The target is an Hsp20/alpha crystallin family protein from Lentisphaerota, or possibly one domain of it.

Target sequence: MNEEVKKNEQYMEVLPAADIIDDEKNAVISLEVPGANAQTVTVEVKDQILSMEARSSLTWHGMPLLYKRSFQLSDAVDVENISAKTQDGVLTVTLPKSERAKVHRIQVQ

Starting nanobody, numbered sequentially along the chain: QVQLVESGGGLVQAGGSLRLSCAASESISSFGNVGWFRQAPGPEREFVATISLDLGDRYYRNSVKGRFTISRDNAKNTVYLQMNNMKPEDTAVYYCAAGLSGFSFKASGYAYWGQGTQVTVSS

Backbone model:
């Protein structure tokens, strides 16, 4: 008995503006995603591209909102230690910086 | 030829506020990013803030977070830097910079520069 039924889902796609804060240790990206929460947000990194999707309970003309953004990450980002959280309709992604290649001085004899 | 003209610099006491303006001779929608660098005595221009002109993403140096706000007015071809709770270490010449492509924290990523406006914060 095959009961798989595909539903057509219609979303209003929205590209929210981001705030990005940078310092020597981290970059932090913040997106306003009202009506989304940790259960409706996806954050992924592939090939140095950070992709974020957030499904919202809010609607526009009867269609739920879908927030989407992608960012090209520099090679200075420690991809394995990226973290994300949502709170009060804000998605915050913390991008730690990897240790850069150090200058190794060679003693000449 | 693109011209960027800064205004709004001056002398302010610590804790005070200034608003810098950067007026462009062409529509700012022609650029990828417009923003601000600053230079204290020394060789390097330090990134302060930029705004992307497609989605309005705002990039800040961490030391100015919560004190400075970058914004734009497309109709006036102008980008603003609102500087609140200013500190003596904010003393510098502030330069407006515009780039044709994606964001950069480095001065080398920006093709067009204003002549600078002096900001001095007294204690």
């Amino acid at each position: 008995m095959n009961e798989e039924v595909k539903k057509n889902e219609q979303y209003m796609e929205v590209l929210p503006a981001a705030d990005i804060i940078d310092d020597e240790k981290n970059a932090v990206i913040s997106l306003e995603v009202p009506g989304a929460n940790a259960q409706t947000v996806t954050v992924e990194v592939k090939d140095q591209i950070l992709s974020m999707e957030a499904r919202s309970s809010l609607t526009w003309h009867g269609m739920p909102l879908l927030y989407k953004r992608s960012f090209q990450l520099s090679d200075a980002v420690d991809v394995e230690n990226i973290s994300a959280k949502t709170q009060d309709g804000v998605l915050t992604v913390t991008l730690p910086k990897s240790e850069r290649a150090k200058v190794h001085r060679i003693q000449v004899q | 030829q693109v011209q960027l003209v800064e205004s709004g610099g001056g002398l302010v006491q610590a804790g005070g506020s200034l608003r810098l303006s950067c007026a462009a001779s062409e529509s700012i929608s022609s650029f990828g990013n417009v923003g601000w660098f600053r230079q204290a005595p020394g060789p390097e221009r330090e990134f302060v803030a930029t705004i992307s002109l497609d989605l309005g993403d705002r990039y800040y140096r961490n030391s100015v977070k919560g004190r400075f706000t970058i914004s734009r007015d497309n109709a006036k071809n102008t980008v603003y830097l609102q500087m609140n709770n200013m500190k003596p270490e904010d003393t510098a010449v502030y330069y407006c910079a515009a780039g044709l492509s994606g964001f950069s924290f480095k001065a080398s990523g920006y093709a067009y520069w204003g002549q600078g406006t002096q900001v001095t914060v007294s204690s």

Every structure and every change in binding we discuss is a computer prediction rather than a laboratory observation.

## Position 57

Introducing glutamate in place of the binder's Asp57 is predicted to lower binding sharply. In CDR2, Asp57 forms a salt bridge with target Arg69, hydrogen bonds to the backbone of target Ala18, and rests against Ala18 and Ile20. With glutamate, the model cannot place the binder confidently. The charge is the same, so we suspect that one extra carbon spoils the fit.

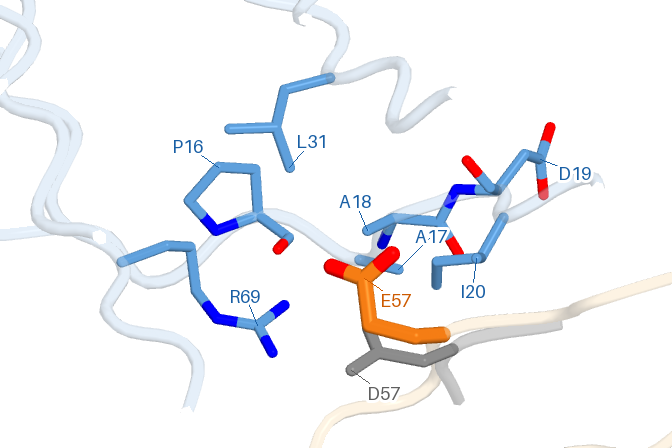
Glutamate in place of Asp57, laid onto the earlier pose near target Ala18, Ile20 and Arg69, with the old side chain gray, the new one orange and target residues blue. The close-ups each come from a single predicted structure, whose polar contacts are dashed; only those that persist from model to model count as bonds in the text.

## Position 56

Once serine is introduced in place of the binder's Gly56, the predicted interaction weakens greatly. This CDR2 glycine only grazes target Ala17 and Ala18, yet the variant has no reliable pose. Glycine allows backbone angles that other residues resist, and the loop may depend on that freedom.

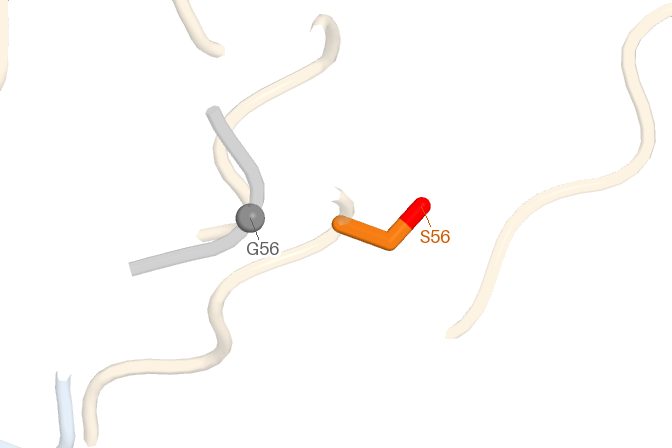
Serine in place of Gly56, with no target residue near enough to draw.

## Positions 56 and 105

Judged against the current lead, still our starting design, the variant with tyrosine in place of Gly56 and asparagine in place of Phe105 has a far looser predicted hold. Phe105, in the binder's CDR3, normally lies against target Asp22, and the variant's placement is uncertain. Losing the glycine could be enough, but we cannot separate the two mutations.

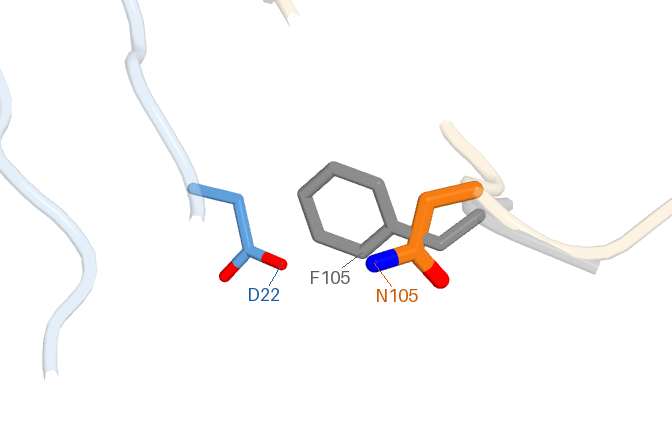
Asparagine in place of Phe105, laid onto the earlier pose beside target Asp22.

## Positions 55 and 59

Introducing valine in place of Leu55 and phenylalanine in place of Tyr59 is expected to lower binding. In the binder's CDR2, Leu55 nestles against target Leu15 and Arg69, while Tyr59 covers target Ile20. No trustworthy pose emerges for the variant. Valine has less reach and phenylalanine lacks the hydroxyl, and either difference could matter.

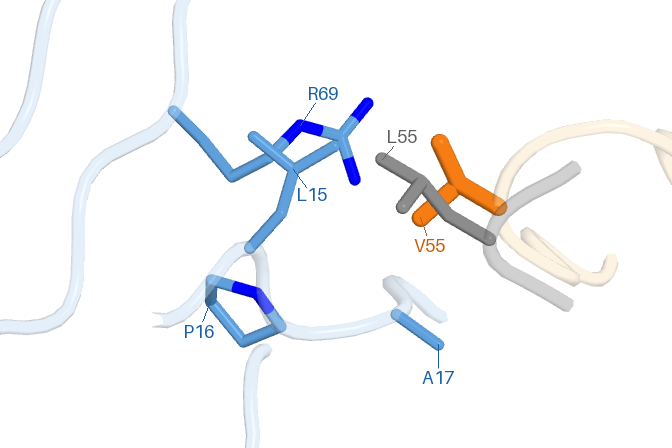
Valine in place of Leu55, with target Leu15, Pro16, Ala17 and Arg69.

## Position 56 again

Once isoleucine goes in place of the binder's Gly56, the modelled interaction becomes much weaker. The light touch on target Ala17 and Ala18 gives way to an uncertain pose. A small polar residue and a branched hydrophobic one have now each done badly alone, suggesting that this spot suits having no side chain.

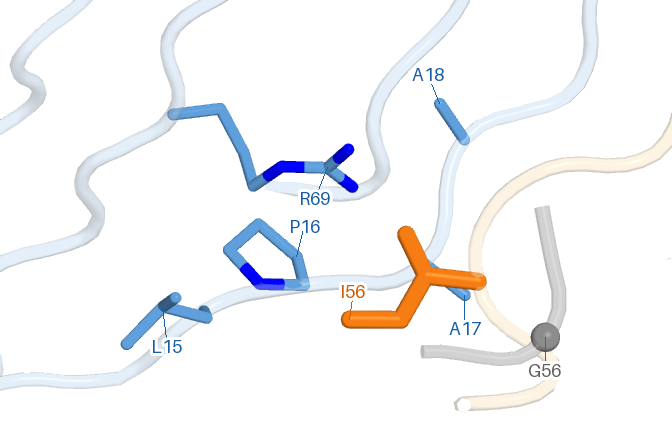
Isoleucine in place of Gly56, laid onto the earlier pose near target Leu15, Ala17, Ala18 and Arg69.

## Position 99

Compared with the current lead, the variant with lysine in place of Gly99 has a firmer predicted hold. This position in the binder's CDR3 makes no lasting target contact before or after, so the contacts offer no explanation. Lysine might steady the loop or complement the target's acidic residues from a distance, but those are guesses. We carry Lys99 forward in the new lead.

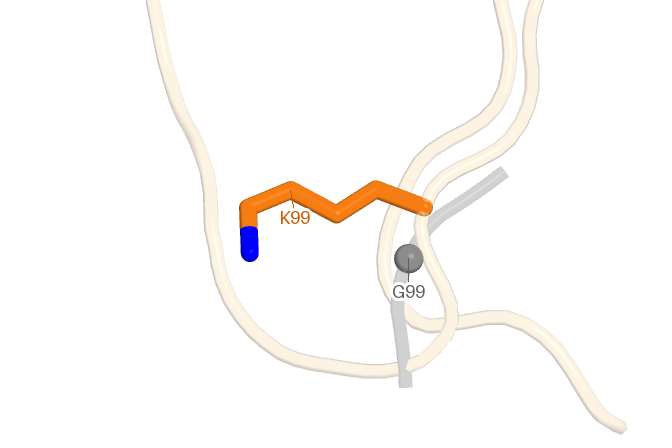
Lysine in place of Gly99, with no target residue within drawing range.

## Positions 57 and 59

Introducing tryptophan in place of Asp57 and methionine in place of Tyr59 is predicted to cut binding severely. Both binder residues touch target Ile20 in the current lead, and Asp57 also links to target Ala18 and Arg69. The variant cannot be docked with confidence. Tryptophan is bulky and cannot form a salt bridge, a plausible cause, although methionine may contribute.

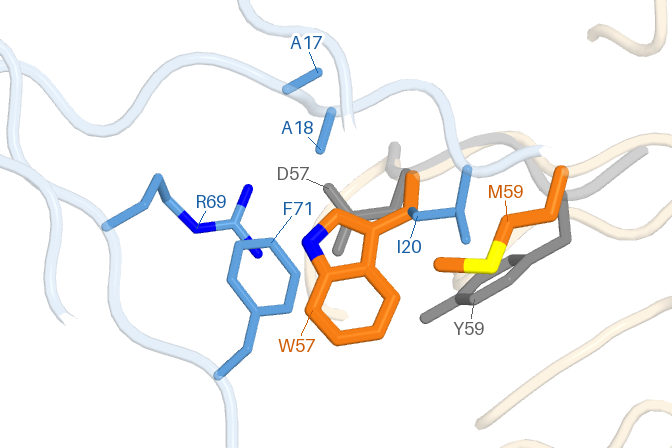
Tryptophan in place of Asp57 and methionine in place of Tyr59, laid onto the earlier pose near target Ala18, Ile20 and Arg69.

## Positions 55 and 57

With histidine in place of Leu55 and glutamate in place of Asp57, the computed interaction weakens greatly. These two binder residues normally share target Arg69, one through packing and the other through charge, and the new pair yields no dependable pose. Glutamate was already costly alone, so we learn little about histidine.

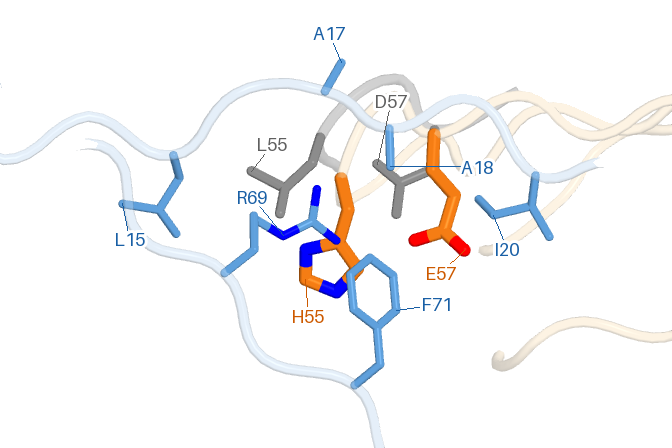
Histidine in place of Leu55 and glutamate in place of Asp57, laid onto the earlier pose near target Leu15, Ala18 and Arg69.

## Positions 55 and 59 again

Against the current lead, the variant with phenylalanine in place of Leu55 and arginine in place of Tyr59 has a much looser predicted grip. Yet the binder's Phe55 still meets target Leu15 and Arg69, and its Arg59 still meets target Ile20. Binder Asn62 even picks up a hydrogen bond to target Asp23. The contacts don't account for the drop, and keeping the same neighbors need not mean fitting them equally well.

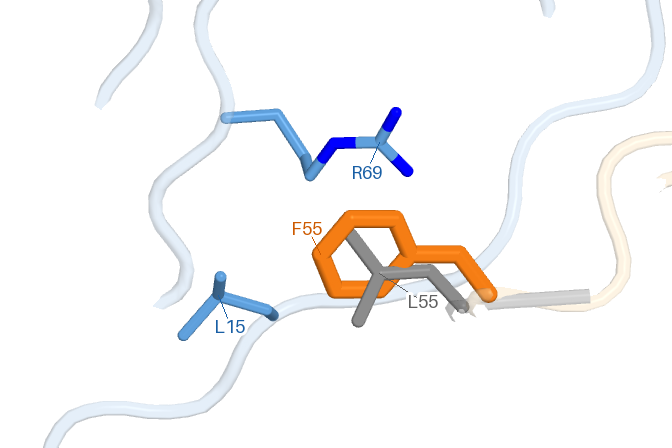
Phenylalanine in place of Leu55, beside target Leu15 and Arg69.

## Positions 28 and 55

Introducing leucine in place of Ile28 and glycine in place of Leu55 is expected to reduce binding steeply. The binder's Ile28, in CDR1, has no consistent target contact, whereas glycine removes the whole side chain that lay against target Leu15 and Arg69. The resulting pose is doubtful. Position 55 is the likelier cause, though it is not tested alone.

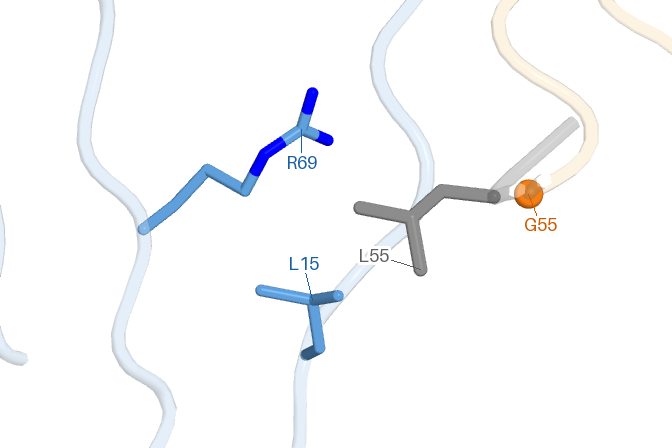
Glycine in place of Leu55, with target Leu15 and Arg69.

## Positions 58 and 59

Once we put glutamate in place of Arg58 and phenylalanine in place of Tyr59, the predicted interaction is far weaker. The binder's Arg58, in CDR2, makes backbone hydrogen bonds with target Ala18 and Ile20, and a salt bridge with target Asp19. The variant has no credible placement. Glutamate would set one negative charge against another, though the change beside target Ile20 may also count.

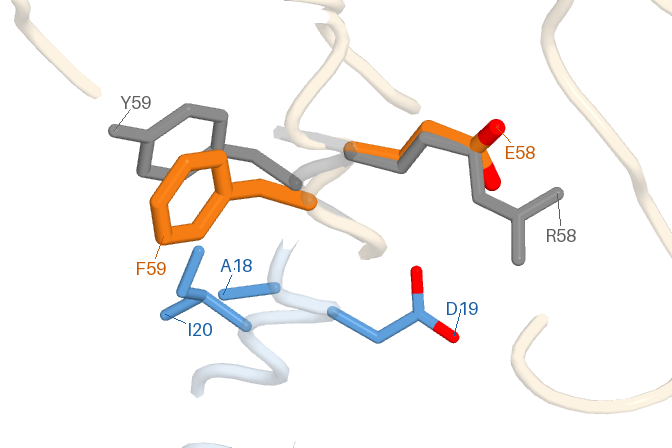
Glutamate in place of Arg58 and phenylalanine in place of Tyr59, laid onto the earlier pose by target Ala18, Asp19 and Ile20.

## Position 52

Relative to the current lead, the variant with aspartate in place of Ser52 has a looser modelled hold. Neither residue at this binder position makes steady contact with the target, so any effect is probably indirect. Perhaps the added charge unsettles CDR2.

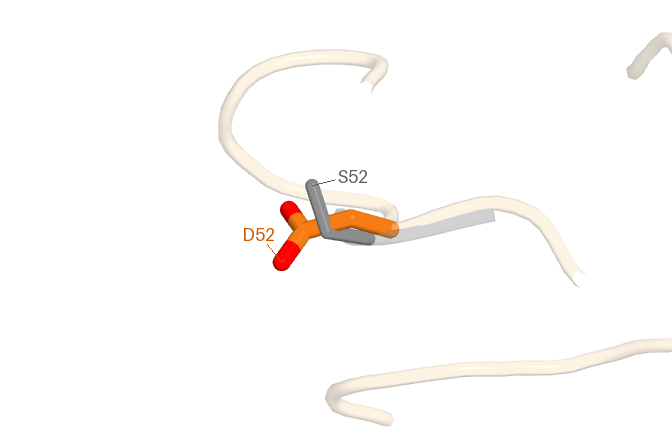
Aspartate in place of Ser52, with no target residue close enough to show.

## Positions 58 and 59 again

Introducing tryptophan in place of Arg58 and phenylalanine in place of Tyr59 is predicted to lower binding drastically. Again the binder cannot be positioned with confidence. Tryptophan would not repel target Asp19, but it cannot replace arginine's salt bridge either. Because the residue covering target Ile20 changes too, the cause remains ambiguous.

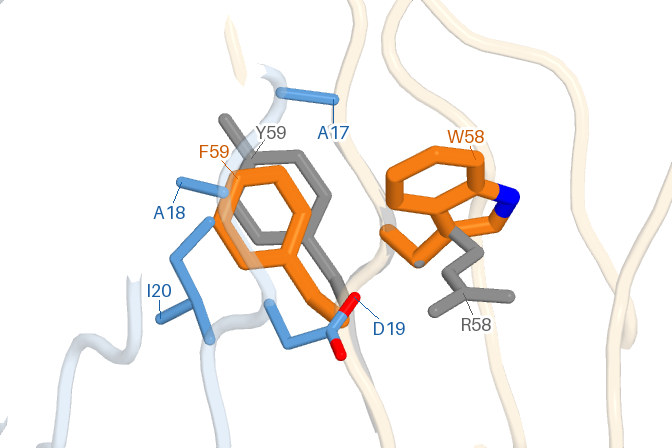
Tryptophan in place of Arg58 and phenylalanine in place of Tyr59, laid onto the earlier pose near target Ala18, Asp19 and Ile20.

## Position 102

Once serine stands in place of Gly102, the computed interaction weakens a great deal. This position in the binder's CDR3 has no regular target contact in either form. Elsewhere, binder Asn62 loses its backbone hydrogen bond with target Asp22. That may signal an altered loop shifting the fit, but the bond alone need not explain so large a drop.

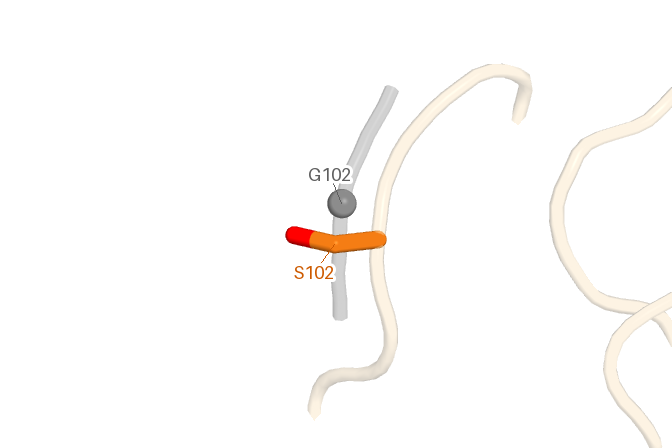
Serine in place of Gly102, with no target residue near enough to appear.

## Position 58

Judged against the current lead, the variant with tyrosine in place of the binder's Arg58 has a far looser predicted hold. Its pose is unreliable, and this time there is no second mutation. Tyrosine could in principle keep the backbone bonds to target Ala18 and Ile20, so we infer that the side chain matters, probably through its salt bridge to target Asp19.

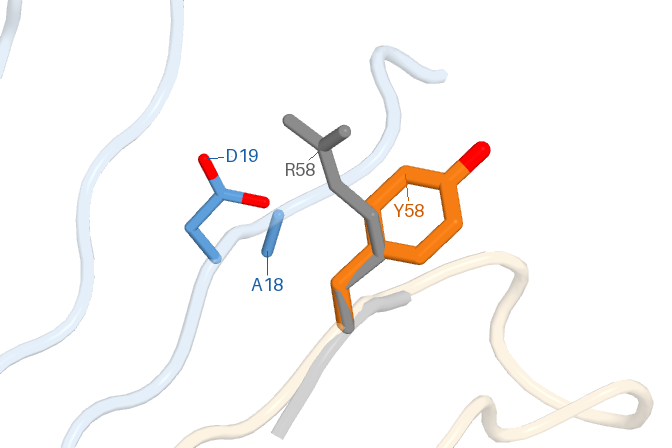
Tyrosine in place of Arg58, laid onto the earlier pose beside target Ala18 and Asp19.

## Positions 53 and 105

Introducing isoleucine in place of Leu53 and serine in place of Phe105 is expected to raise binding. Binder position 53, in CDR2, has no sustained target contact either way. At 105, a ring pressed against target Asp22 becomes a small hydroxyl that merely brushes it. A polar neighbor may suit that acid better, but we cannot credit either mutation separately. Both join Lys99 in the current lead.

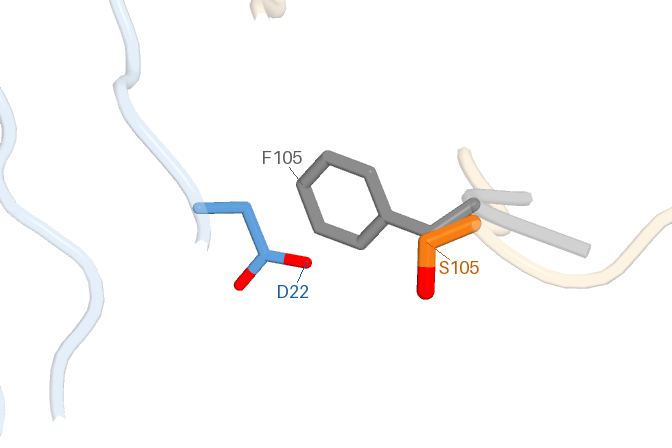
Serine in place of Phe105, next to target Asp22.

## Position 103

Once tyrosine is introduced in place of Phe103, the predicted interaction strengthens. In the binder's CDR3, phenylalanine only skims target Asp22, whereas tyrosine packs against it and forms a hydrogen bond. The added hydroxyl is a natural partner for a carboxylate and probably explains the gain. Binder Asn62 loses its backbone bond with Asp22 here too, so that bond appears dispensable. We keep Tyr103.

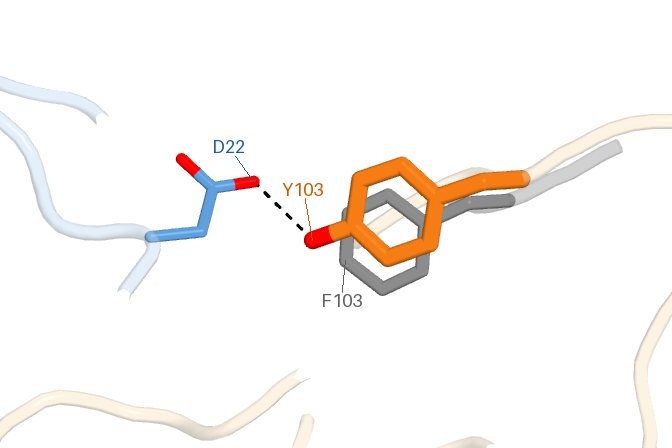
Tyrosine in place of Phe103, beside target Asp22.

## Position 57 again

Set against the current lead, the variant with proline in place of the binder's Asp57 has a much looser predicted hold. The salt bridge to target Arg69 and the hydrogen bond to target Ala18 disappear, leaving only glancing contact with those residues and Ile20. Binder Leu55 gains a backbone hydrogen bond to Arg69 but leaves target Leu15, and binder Lys65 now touches target Asp19. These new contacts apparently cannot replace what aspartate provides.

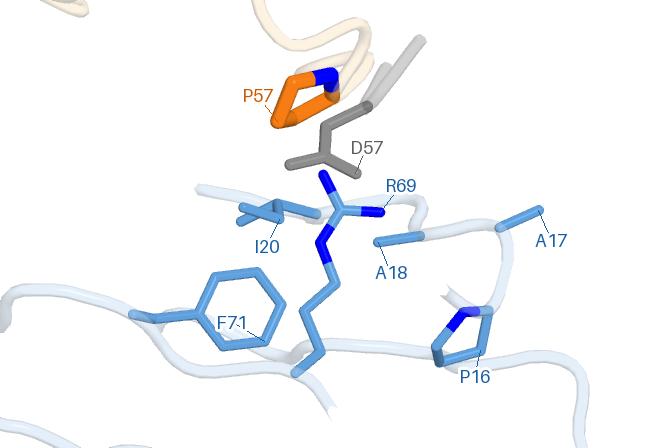
Proline in place of Asp57, near target Ala18, Ile20 and Arg69.

## What the predictions favor

The best design overall carries Ile53, Lys99, Tyr103 and Ser105. It is predicted to bind far better than the starting nanobody, and its interface is modelled with confidence.

Final sequence: QVQLVESGGGLVQAGGSLRLSCAASESISSFGNVGWFRQAPGPEREFVATISIDLGDRYYRNSVKGRFTISRDNAKNTVYLQMNNMKPEDTAVYYCAAKLSGYSSKASGYAYWGQGTQVTVSS

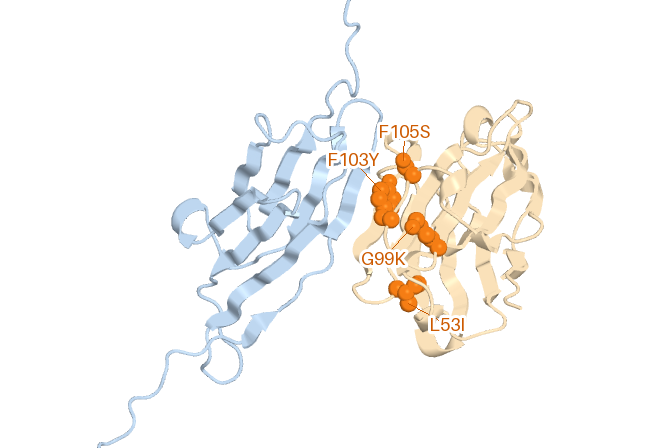
The whole final complex, with the target pale blue, the binder pale orange and the side chains that differ from the start as orange spheres.

The predictions favor a binder that lies along the target strand from Ala18 to Asp22, much as one beta strand pairs with another. Binder Arg58 and Tyr60 supply the backbone hydrogen bonds. Framework residues Tyr60, Asn62 and Lys65 gather around target Ile21, although we never vary them.

The side chains that appear to carry this interface are a short acid at binder position 57, for target Arg69 and the Ala18 backbone, and arginine at 58, for target Asp19. Glycine is preferred at 56. Leu55, against target Leu15 and Arg69, and Tyr59, against target Ile20, are worth keeping, with the caveat that neither is changed alone.

The room for predicted improvement lies mostly in CDR3. Target Asp22 favors a hydrogen-bonding tyrosine at binder position 103. Lysine at 99 helps for unclear reasons, and serine at 105 helps as a pair with isoleucine at 53.

The predictions argue against lengthening or removing the acid at 57, losing the positive charge at 58, adding an acid at 52, or giving a side chain to either Gly56 or Gly102, however little those glycines touch the target.